Target, a DUF771 domain-containing protein: MSEWWSTKDVVKRYKHDMRWLKKNILEKPEFMEILRYRMVMYAGDGGKDWTFEPVKFSEFMRNYFPEIAKGIGE

Starting antibody Fv, numbered sequentially along each chain: VH: QITLKESGPTLVKPTQTLTLTCTFSGFSLSTPGVLVSWIRQPPGKALEWLALILLKNLKFNNPSLKSRLTVTKDTSKNQVVLTMTNMDPVDTATYYCARGRSAAGLQYWGQGTLVTVSS VL: DIQMTQSPSSLSTSVGDRVTITCRASQGINKALAWYQQKPGKAPKLLIYEASKLQSGVASRFSGSGSGTDFTFTISSLQPEDVATYFCQQFFGLPDTFGQGTKLEIK

Structure prediction before any mutation:
């Protein structure tokens, strides 16, 4: 069972800061329907920090944001 | 007004394949991030989540049903289709499609369709 | 799978009474819990989401509380139209799972 990613992990992996990721992905209502609780724990929902389920969230990013996901040097 | 409607056979024989269609009105399935779930309820019993599909390639099936389930999204027809193979009398239930509009809860439900599996 | 255990299974009480229904998750689910009302022959209706947030258009006598594993649904003053089955749903882990329901009746 993998540990969930931190904001540091996600910022490093996708090469965008959290302000950008929140504005363009994480806080878009249409994406929140699948992301919230299932793949992403939003800050304030149960803790102080954002955390990300690595397998499902990376699959989401590959499917919806392939240009960003591609930048991780596969 | 957003509405969902399930359609398909109401009587299926054991071993047959069930195909149910959920037709959406009042919004477009081509909208990014639209998540649709299939849920069933045997008579007098608890609801059971079957599957969900986010647009195109992100799908999850209930592992208790193994590979019996296939869910697809046809945005040109504004429909989501559930296929369930090898039907058995224990699969007799009302089948619902549902959609959440925000990060929590299923806000929109179809009226449900009762599917009876018997000889 | 995350199991949701709901209590009681049925409840018969009087108009005006306070109704309390509980759900317990087999593991922590934070606030990833919703409450639904289902009348016979009808689809479920969402009442409460994120454990405690009232869905738009839902009467204020309905409320929810809790976080983690223990959740409570309350009807502050039971009305005749509240006769239904009530159940919770967790959406923290896949597969999503539901409580078995509480059948609420009026004496």
């Amino acid at each position: 069972m993998s540990e969930w990613w931190s904001t540091k992990d996600v910022v490093k992996r996708y090469k965008h800061d959290m302000r950008w990721l929140k504005k363009n992905i994480l806080e878009k209502p249409e994406f929140m329907e699948i992301l919230r609780y299932r793949m992403v724990m939003y800050a304030g929902d149960g803790g102080k920090d954002w955390t990300f389920e690595p397998v499902k969230f990376s699959e989401f990013m590959r499917n919806y944001f392939p240009e960003i996901a591609k930048g991780i040097g596969e | 007004q957003i509405t969902l409607k399930e359609s398909g056979p109401t009587l299926v024989k054991p071993t047959q394949t069930l195909t149910l269609t959920c037709t959406f009105s009042g919004f477009s399935l081509s909208t990014p991030g639209v998540l649709v779930s299939w849920i069933r309820q045997p008579p007098g019993k608890a609801l059971e989540w079957l599957a969900l599909i986010l647009l195109k390639n992100l799908k999850f099936n209930n592992p208790s049903l193994k590979s019996r389930l296939t869910v697809t999204k046809d945005t040109s027809k504004n429909q989501v289709v559930l296929t369930m193979t090898n039907m058995d009398p224990v699969d007799t239930a009302t089948y619902y499609c549902a959609r959440g509009r925000s990060a929590a809860g299923l806000q929109y439900w179809g009226q449900g369709t009762l599917v009876t599996v018997s000889s | 799978d995350i199991q949701m255990t709901q209590s009681p299974s049925s409840l018969s009480t009087s108009v005006g009474d306070r109704v309390t229904i509980t759900c317990r998750a087999s593991q922590g689910i934070n606030k990833a819990l919703a409450w639904y009302q289902q009348k016979p022959g009808k689809a479920p209706k969402l009442l409460i989401y994120e454990a405690s947030k009232l869905q738009s258009g839902v009467a204020s006598r309905f409320s929810g509380s809790g976080s983690g594993t223990d959740f409570t649904f309350t009807i502050s003053s039971l009305q005749p139209e509240d006769v239904a089955t009530y159940f919770c749903q967790q959406f923290f882990g896949l597969p999503d799972t539901f409580g078995q329901g509480t059948k609420l009746e009026i004496k």

All structures and outcomes here are computed predictions, and no binding has been measured.

The starting baseline has no reliable placement on the target, so its contacts are unknown. Is a design with VH G33S and L54N predicted to bind worse?

Result: No, about equally, and neither mutation is kept. VH S33 grazes target P29, E30 and E33, while VH N54 hydrogen-bonds to the target E30 backbone, to no evident benefit.

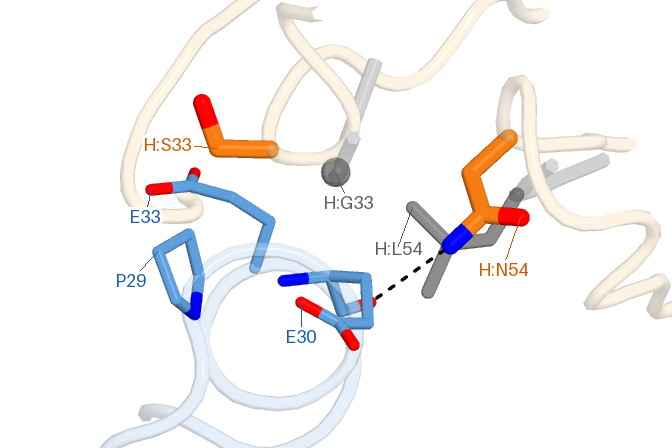
VH G33S and L54N near target P29, E30 and E33, with the old binder overlaid on the new pose (old side chains gray, new orange, target blue). Only one of the repeated predictions is pictured each time, with dashes for its possible hydrogen bonds; the discussion ignores those that don't recur across predictions.

With contacts still undefined, what do VH L55F and VL F91W together do to predicted affinity?

Result: Nothing meaningful, so the baseline stands. The larger aromatic side chains leave the binding position uncertain.

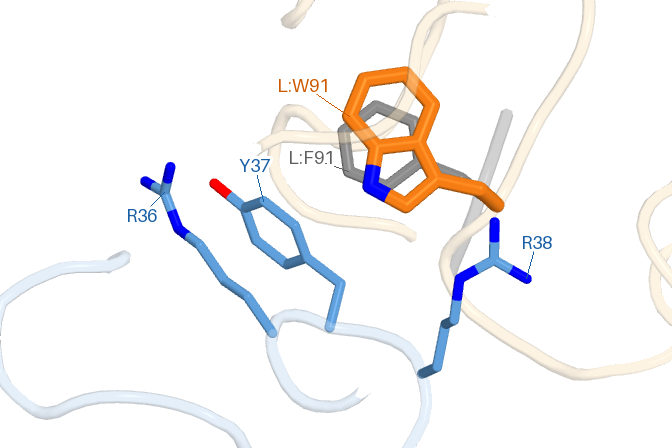
VL F91W near target R36, Y37 and R38.

VL E50 also has no assignable partner. Is E50W predicted to improve on the baseline?

Result: No, it is a step backward. Neither design docks convincingly, so contacts cannot explain why.

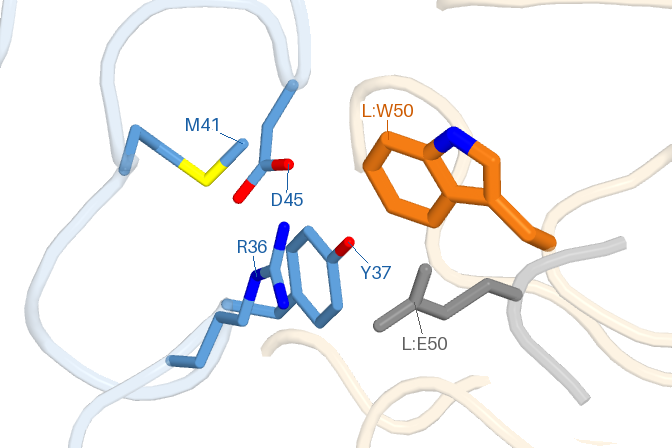
VL E50W with target R36, Y37, M41 and D45.

VH K56R alters CDR-H2 of the same unplaced baseline. Is it expected to bind worse?

Result: No, better, and it becomes the baseline. VH R56 rests against target Y64 and hydrogen-bonds to its backbone. Arginine keeps lysine's charge, but its flat tip and extra hydrogen-bond donors probably help anchor the loop.

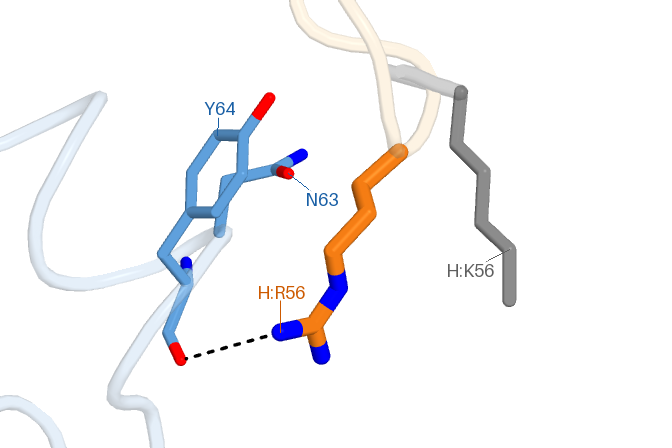
VH K56R beside target N63 and Y64.

VL F91, in CDR-L3, now lies against target Y37. How does F91G affect predicted affinity?

Result: It lowers it, and the Fv no longer has a dependable pose. In this baseline, the aromatic contact may be needed to hold it in place.

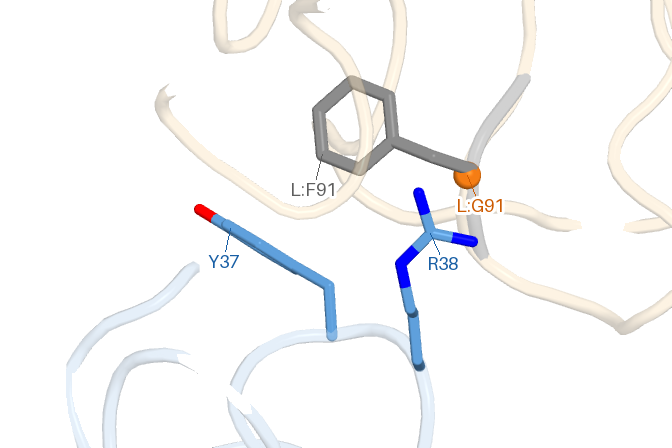
VL F91G overlaid on the earlier pose, near target Y37 and R38.

VL N30, in CDR-L1, touches target M41 and hydrogen-bonds to the target D45 backbone. Is N30S a predicted improvement?

Result: No, it is roughly equal and is not kept. Serine preserves the hydrogen bond and touches target Y37 instead of M41, while VL L94 meets target R38. A small polar residue seems sufficient in this pose.

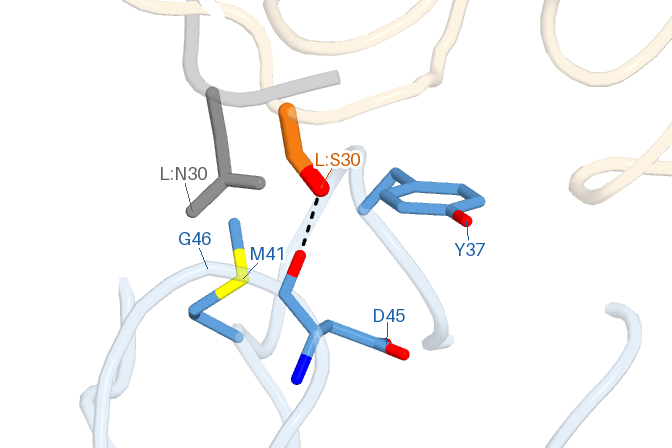
VL N30S among target Y37, M41 and D45.

VH L55, in CDR-H2, hydrogen-bonds through its backbone to target Y64. Does L55P weaken modelled binding?

Result: No, it strengthens it and is carried forward. The backbone bond persists, and VH L52 and VL F91 gain contact with target R38. Proline may stiffen the loop in a useful shape.

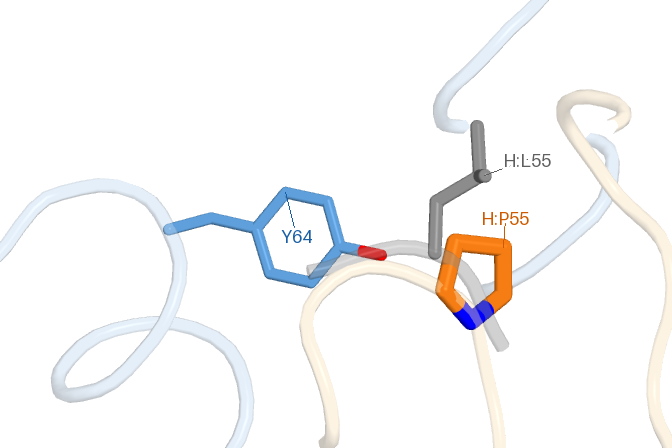
VH L55P beside target Y64.

VL N30 now touches both target Y37 and M41 and still bonds to the target D45 backbone. What does N30S do to predicted affinity here?

Result: Affinity holds steady, and asparagine stays. Serine makes the same contacts, which probably explains the tie, although VL F91 parts from target R38.

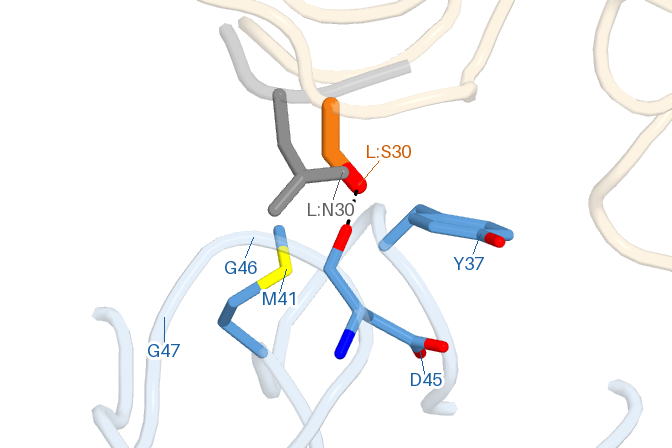
VL N30S with target Y37, M41 and D45.

VH L35, in CDR-H1, touches target R38, while VH F60, in CDR-H2, meets target M39, K56 and E59. Are L35W and F60Y together predicted to beat the baseline?

Result: No, they set it back. VH W35 still touches target R38, but VH Y60 loses target E59. VH L52 and VL F91 also leave target R38, and VH L58 leaves target N63. Added bulk may be responsible, though neither mutation can be singled out.

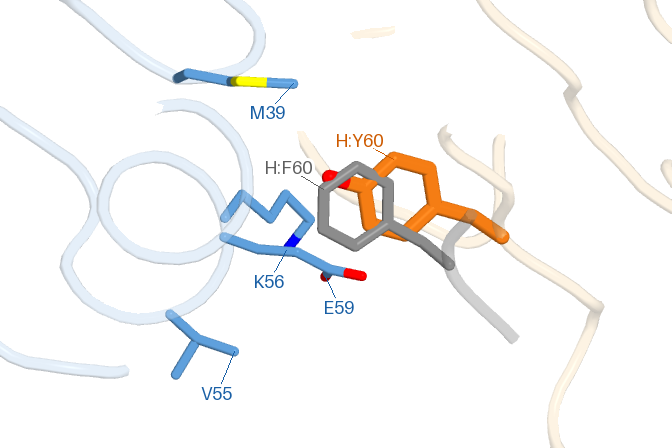
VH F60Y near target M39, K56 and E59.

VH L35E puts an acid in place of the leucine lying against target R38. Is this design predicted to bind worse?

Result: No, better, and it is the new baseline. VH E35 forms a salt bridge with target R38, likely a better match for that positive charge than a hydrophobic contact. VL N30 gains packing with target D45, VL L94 meets target R38, and VL G93 bonds to the target Y37 backbone. VL K53 no longer sits close to the like-charged target R36. These gains apparently outweigh the separation of VL F91 from target R38 and of VL F92 from target K56.

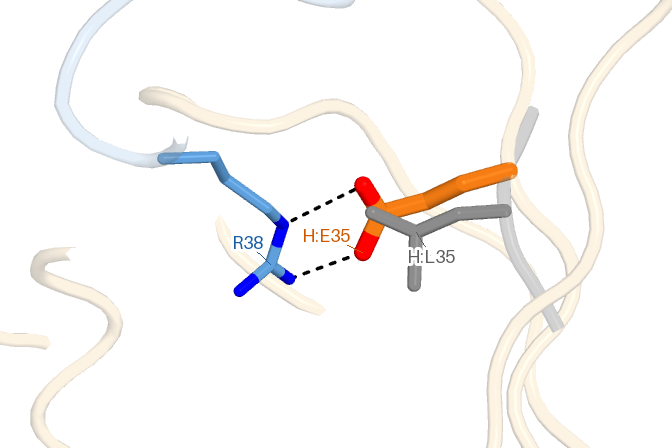
VH L35E beside target R38.

VH L58, in CDR-H2, nestles against target helix residues E59, F60, N63 and Y64. What does L58M do to computed affinity?

Result: It lowers it. Methionine loses target Y64, as does the hydrogen bond from VH R56, while VH L52 and L54 lose target R38 and I34, respectively. Branched leucine probably fits this surface better than a longer, flexible chain.

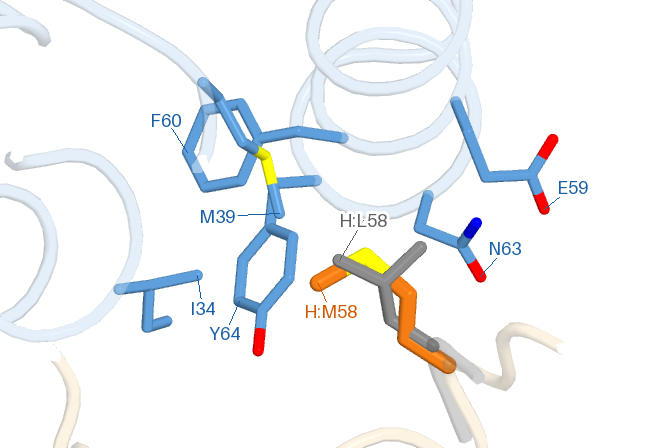
VH L58M with target E59, F60, N63 and Y64.

VL G93, in CDR-L3, shares a backbone-to-backbone hydrogen bond with target Y37. Is G93A expected to be an improvement?

Result: No, it does worse. Alanine makes no consistent contact. VL F92 gains a backbone bond to target R38, but VH L52 loses that residue and VH L58 loses target N63. The loop may need glycine's small size or backbone freedom.

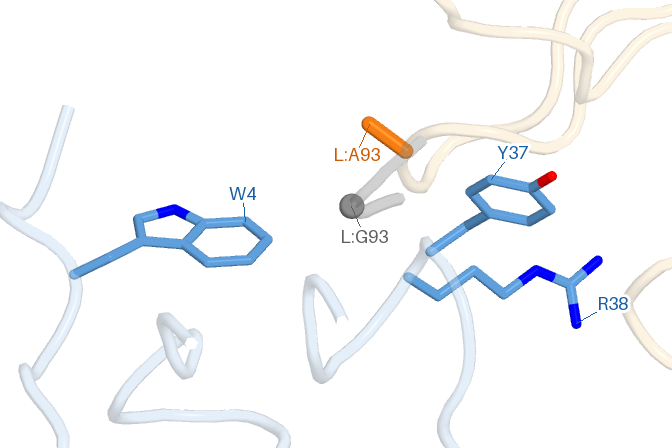
VL G93A near target W4, Y37 and R38.

VH P32, in CDR-H1, touches target E30. Is P32Y predicted to weaken binding?

Result: No, it fares about the same, and proline stays. Tyrosine reaches target F31, I34 and Y64 as well as E30, so broader contact does not guarantee a better prediction.

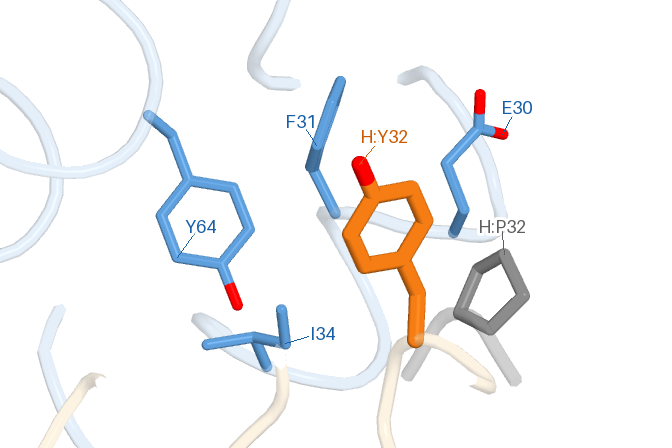
VH P32Y among target E30, F31, I34 and Y64.

VH L58F replaces the leucine against target E59, F60, N63 and Y64 with an aromatic residue. What happens to predicted affinity?

Result: It falls sharply. Phenylalanine gains target M39 but loses N63 and Y64. VH L52 also leaves target R38, and VH S102 loses its bond to the target R36 backbone. As with methionine, being hydrophobic seems insufficient without leucine's shape.

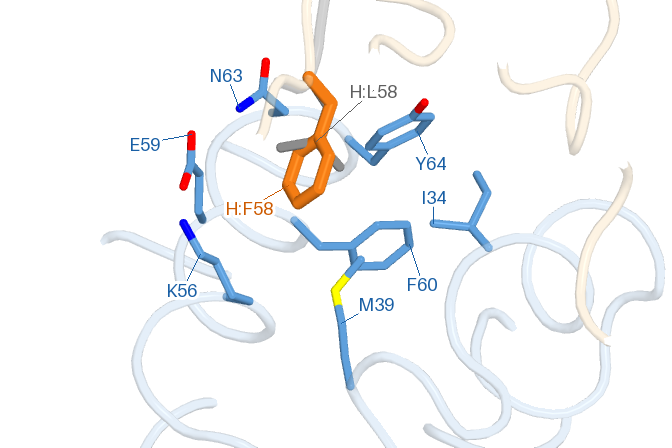
VH L58F with target M39, E59, F60, N63 and Y64.

VL N30 touches target Y37, M41 and D45, bonding to the backbone of the last, and VL L94, in CDR-L3, touches target R38 and K56. Do N30H and L94W together improve the prediction?

Result: No, they worsen it. VL H30 keeps target M41 but bonds to the target G46 backbone instead, and VL W94 retains only target K56. VL E50 and G93 lose their hydrogen bonds to target Y37. Either larger ring could be displacing the loops.

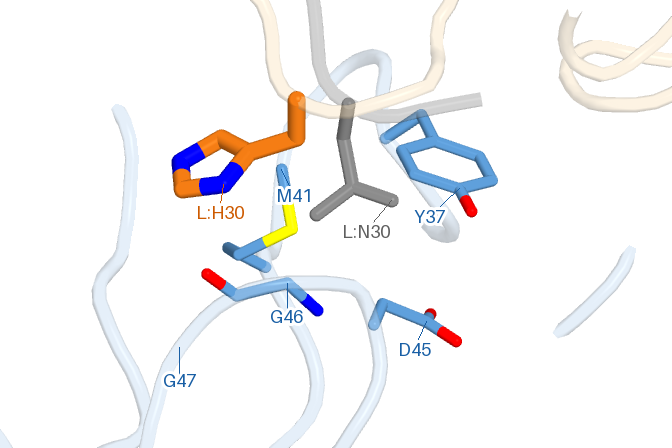
VL N30H near target Y37, M41, D45 and G46.

VH A104, in CDR-H3, has no lasting target contact, and VL F91 touches target Y37. Is a design with VH A104R and VL F91G expected to bind worse?

Result: No, better, and both enter the baseline. The Fv repositions: the VL G91 backbone hydrogen-bonds to target K56, and VL F92 gains target Y37, R38 and V40. VH P32 and L54 lose target E30 and I34, respectively, and VH R56 loses its bond to target Y64. Removing one ring may let its neighbor settle in. However, F91G alone hurts an earlier baseline and VH R104 finds no steady partner, so neither mutation can take the credit alone.

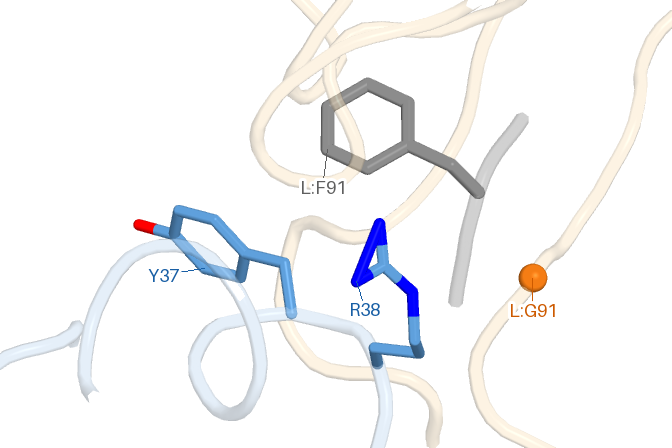
VL F91G near target Y37 and R38.

In this pose VH L58 still meets target E59, F60, N63 and Y64. What does L58M now do to modelled affinity?

Result: It lowers it greatly. Methionine trades target N63 for M39, and the Fv moves. New contacts with target E30 and R38 do not make up for the change, in which VH R56 loses its bond to target N63, VH F60 leaves target E59 and VL E50 leaves target Y37. Leucine's shape again appears important.

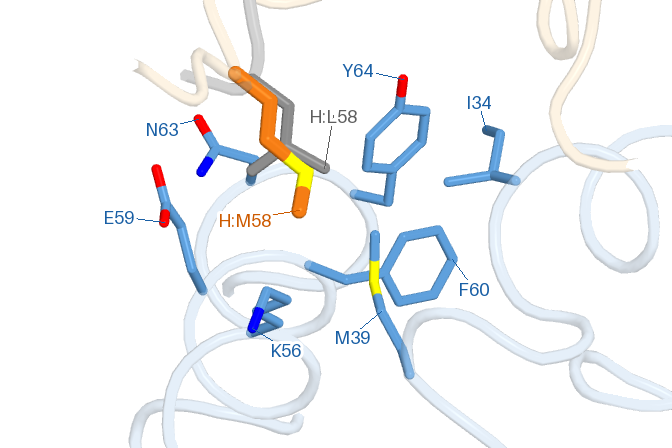
VH L58M among target M39, E59, F60, N63 and Y64.

VL N30 currently lies against target M41 and D45 and bonds to the latter's backbone. Is N30S predicted to improve this baseline?

Result: No, it is a large step backward. Serine keeps the hydrogen bond but loses the packing, and the pose changes. VH P32 and L54 regain their contacts, but VH R56 loses target N63, VH F60 loses target E59, and the salt bridge from VH R101 to target E33 breaks. Where serine is tolerated, it still packs against the target, so this pose may depend on asparagine's extra reach.

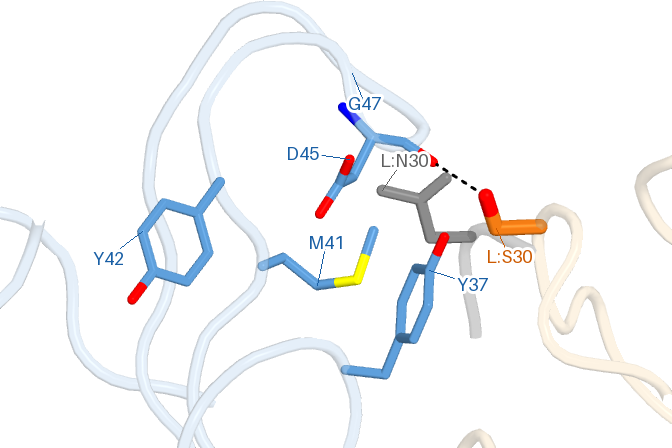
VL N30S beside target Y37, M41 and D45.

The best design carries VH L35E, L55P, K56R and A104R with VL F91G. It is predicted to bind far better than the start, with a confidently modelled interface.

Its sequence: VH: QITLKESGPTLVKPTQTLTLTCTFSGFSLSTPGVEVSWIRQPPGKALEWLALILPRNLKFNNPSLKSRLTVTKDTSKNQVVLTMTNMDPVDTATYYCARGRSARGLQYWGQGTLVTVSS VL: DIQMTQSPSSLSTSVGDRVTITCRASQGINKALAWYQQKPGKAPKLLIYEASKLQSGVASRFSGSGSGTDFTFTISSLQPEDVATYFCQQGFGLPDTFGQGTKLEIK

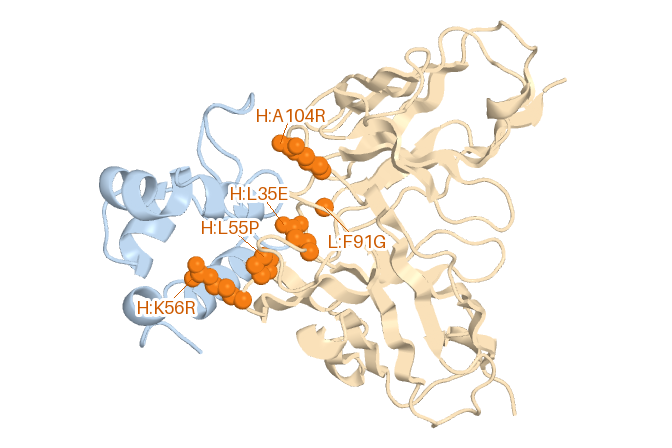
The final complex, with the target pale blue, the binder pale orange and the mutated side chains as orange spheres.

What does this target want from a binder?

The predictions favor complementary charges: VH E35 against target R38, supported in the final model by VH R101 against target E33 and VL D96 against target K56. Along the target helix ending at Y64, they favor a CDR-H2 with rigid VH P55, hydrogen-bonding R56 and, especially, branched L58.

At target loop residues 37 to 45, the favored design spreads aromatic VL F92 across the surface and uses VL N30 for both packing and a hydrogen bond. VL G91 and G93 offer their backbones to target K56, though G91 is favored only in the later background, alongside VH R104.

The predictions discourage methionine or phenylalanine at VH 58, alanine at VL 93, tryptophan at VL 50 in the starting design, and the bulkier pairs VH L35W with F60Y and VL N30H with L94W. They also argue for rechecking mutations as the baseline changes, since a substitution that is harmless in one pose can be costly in another.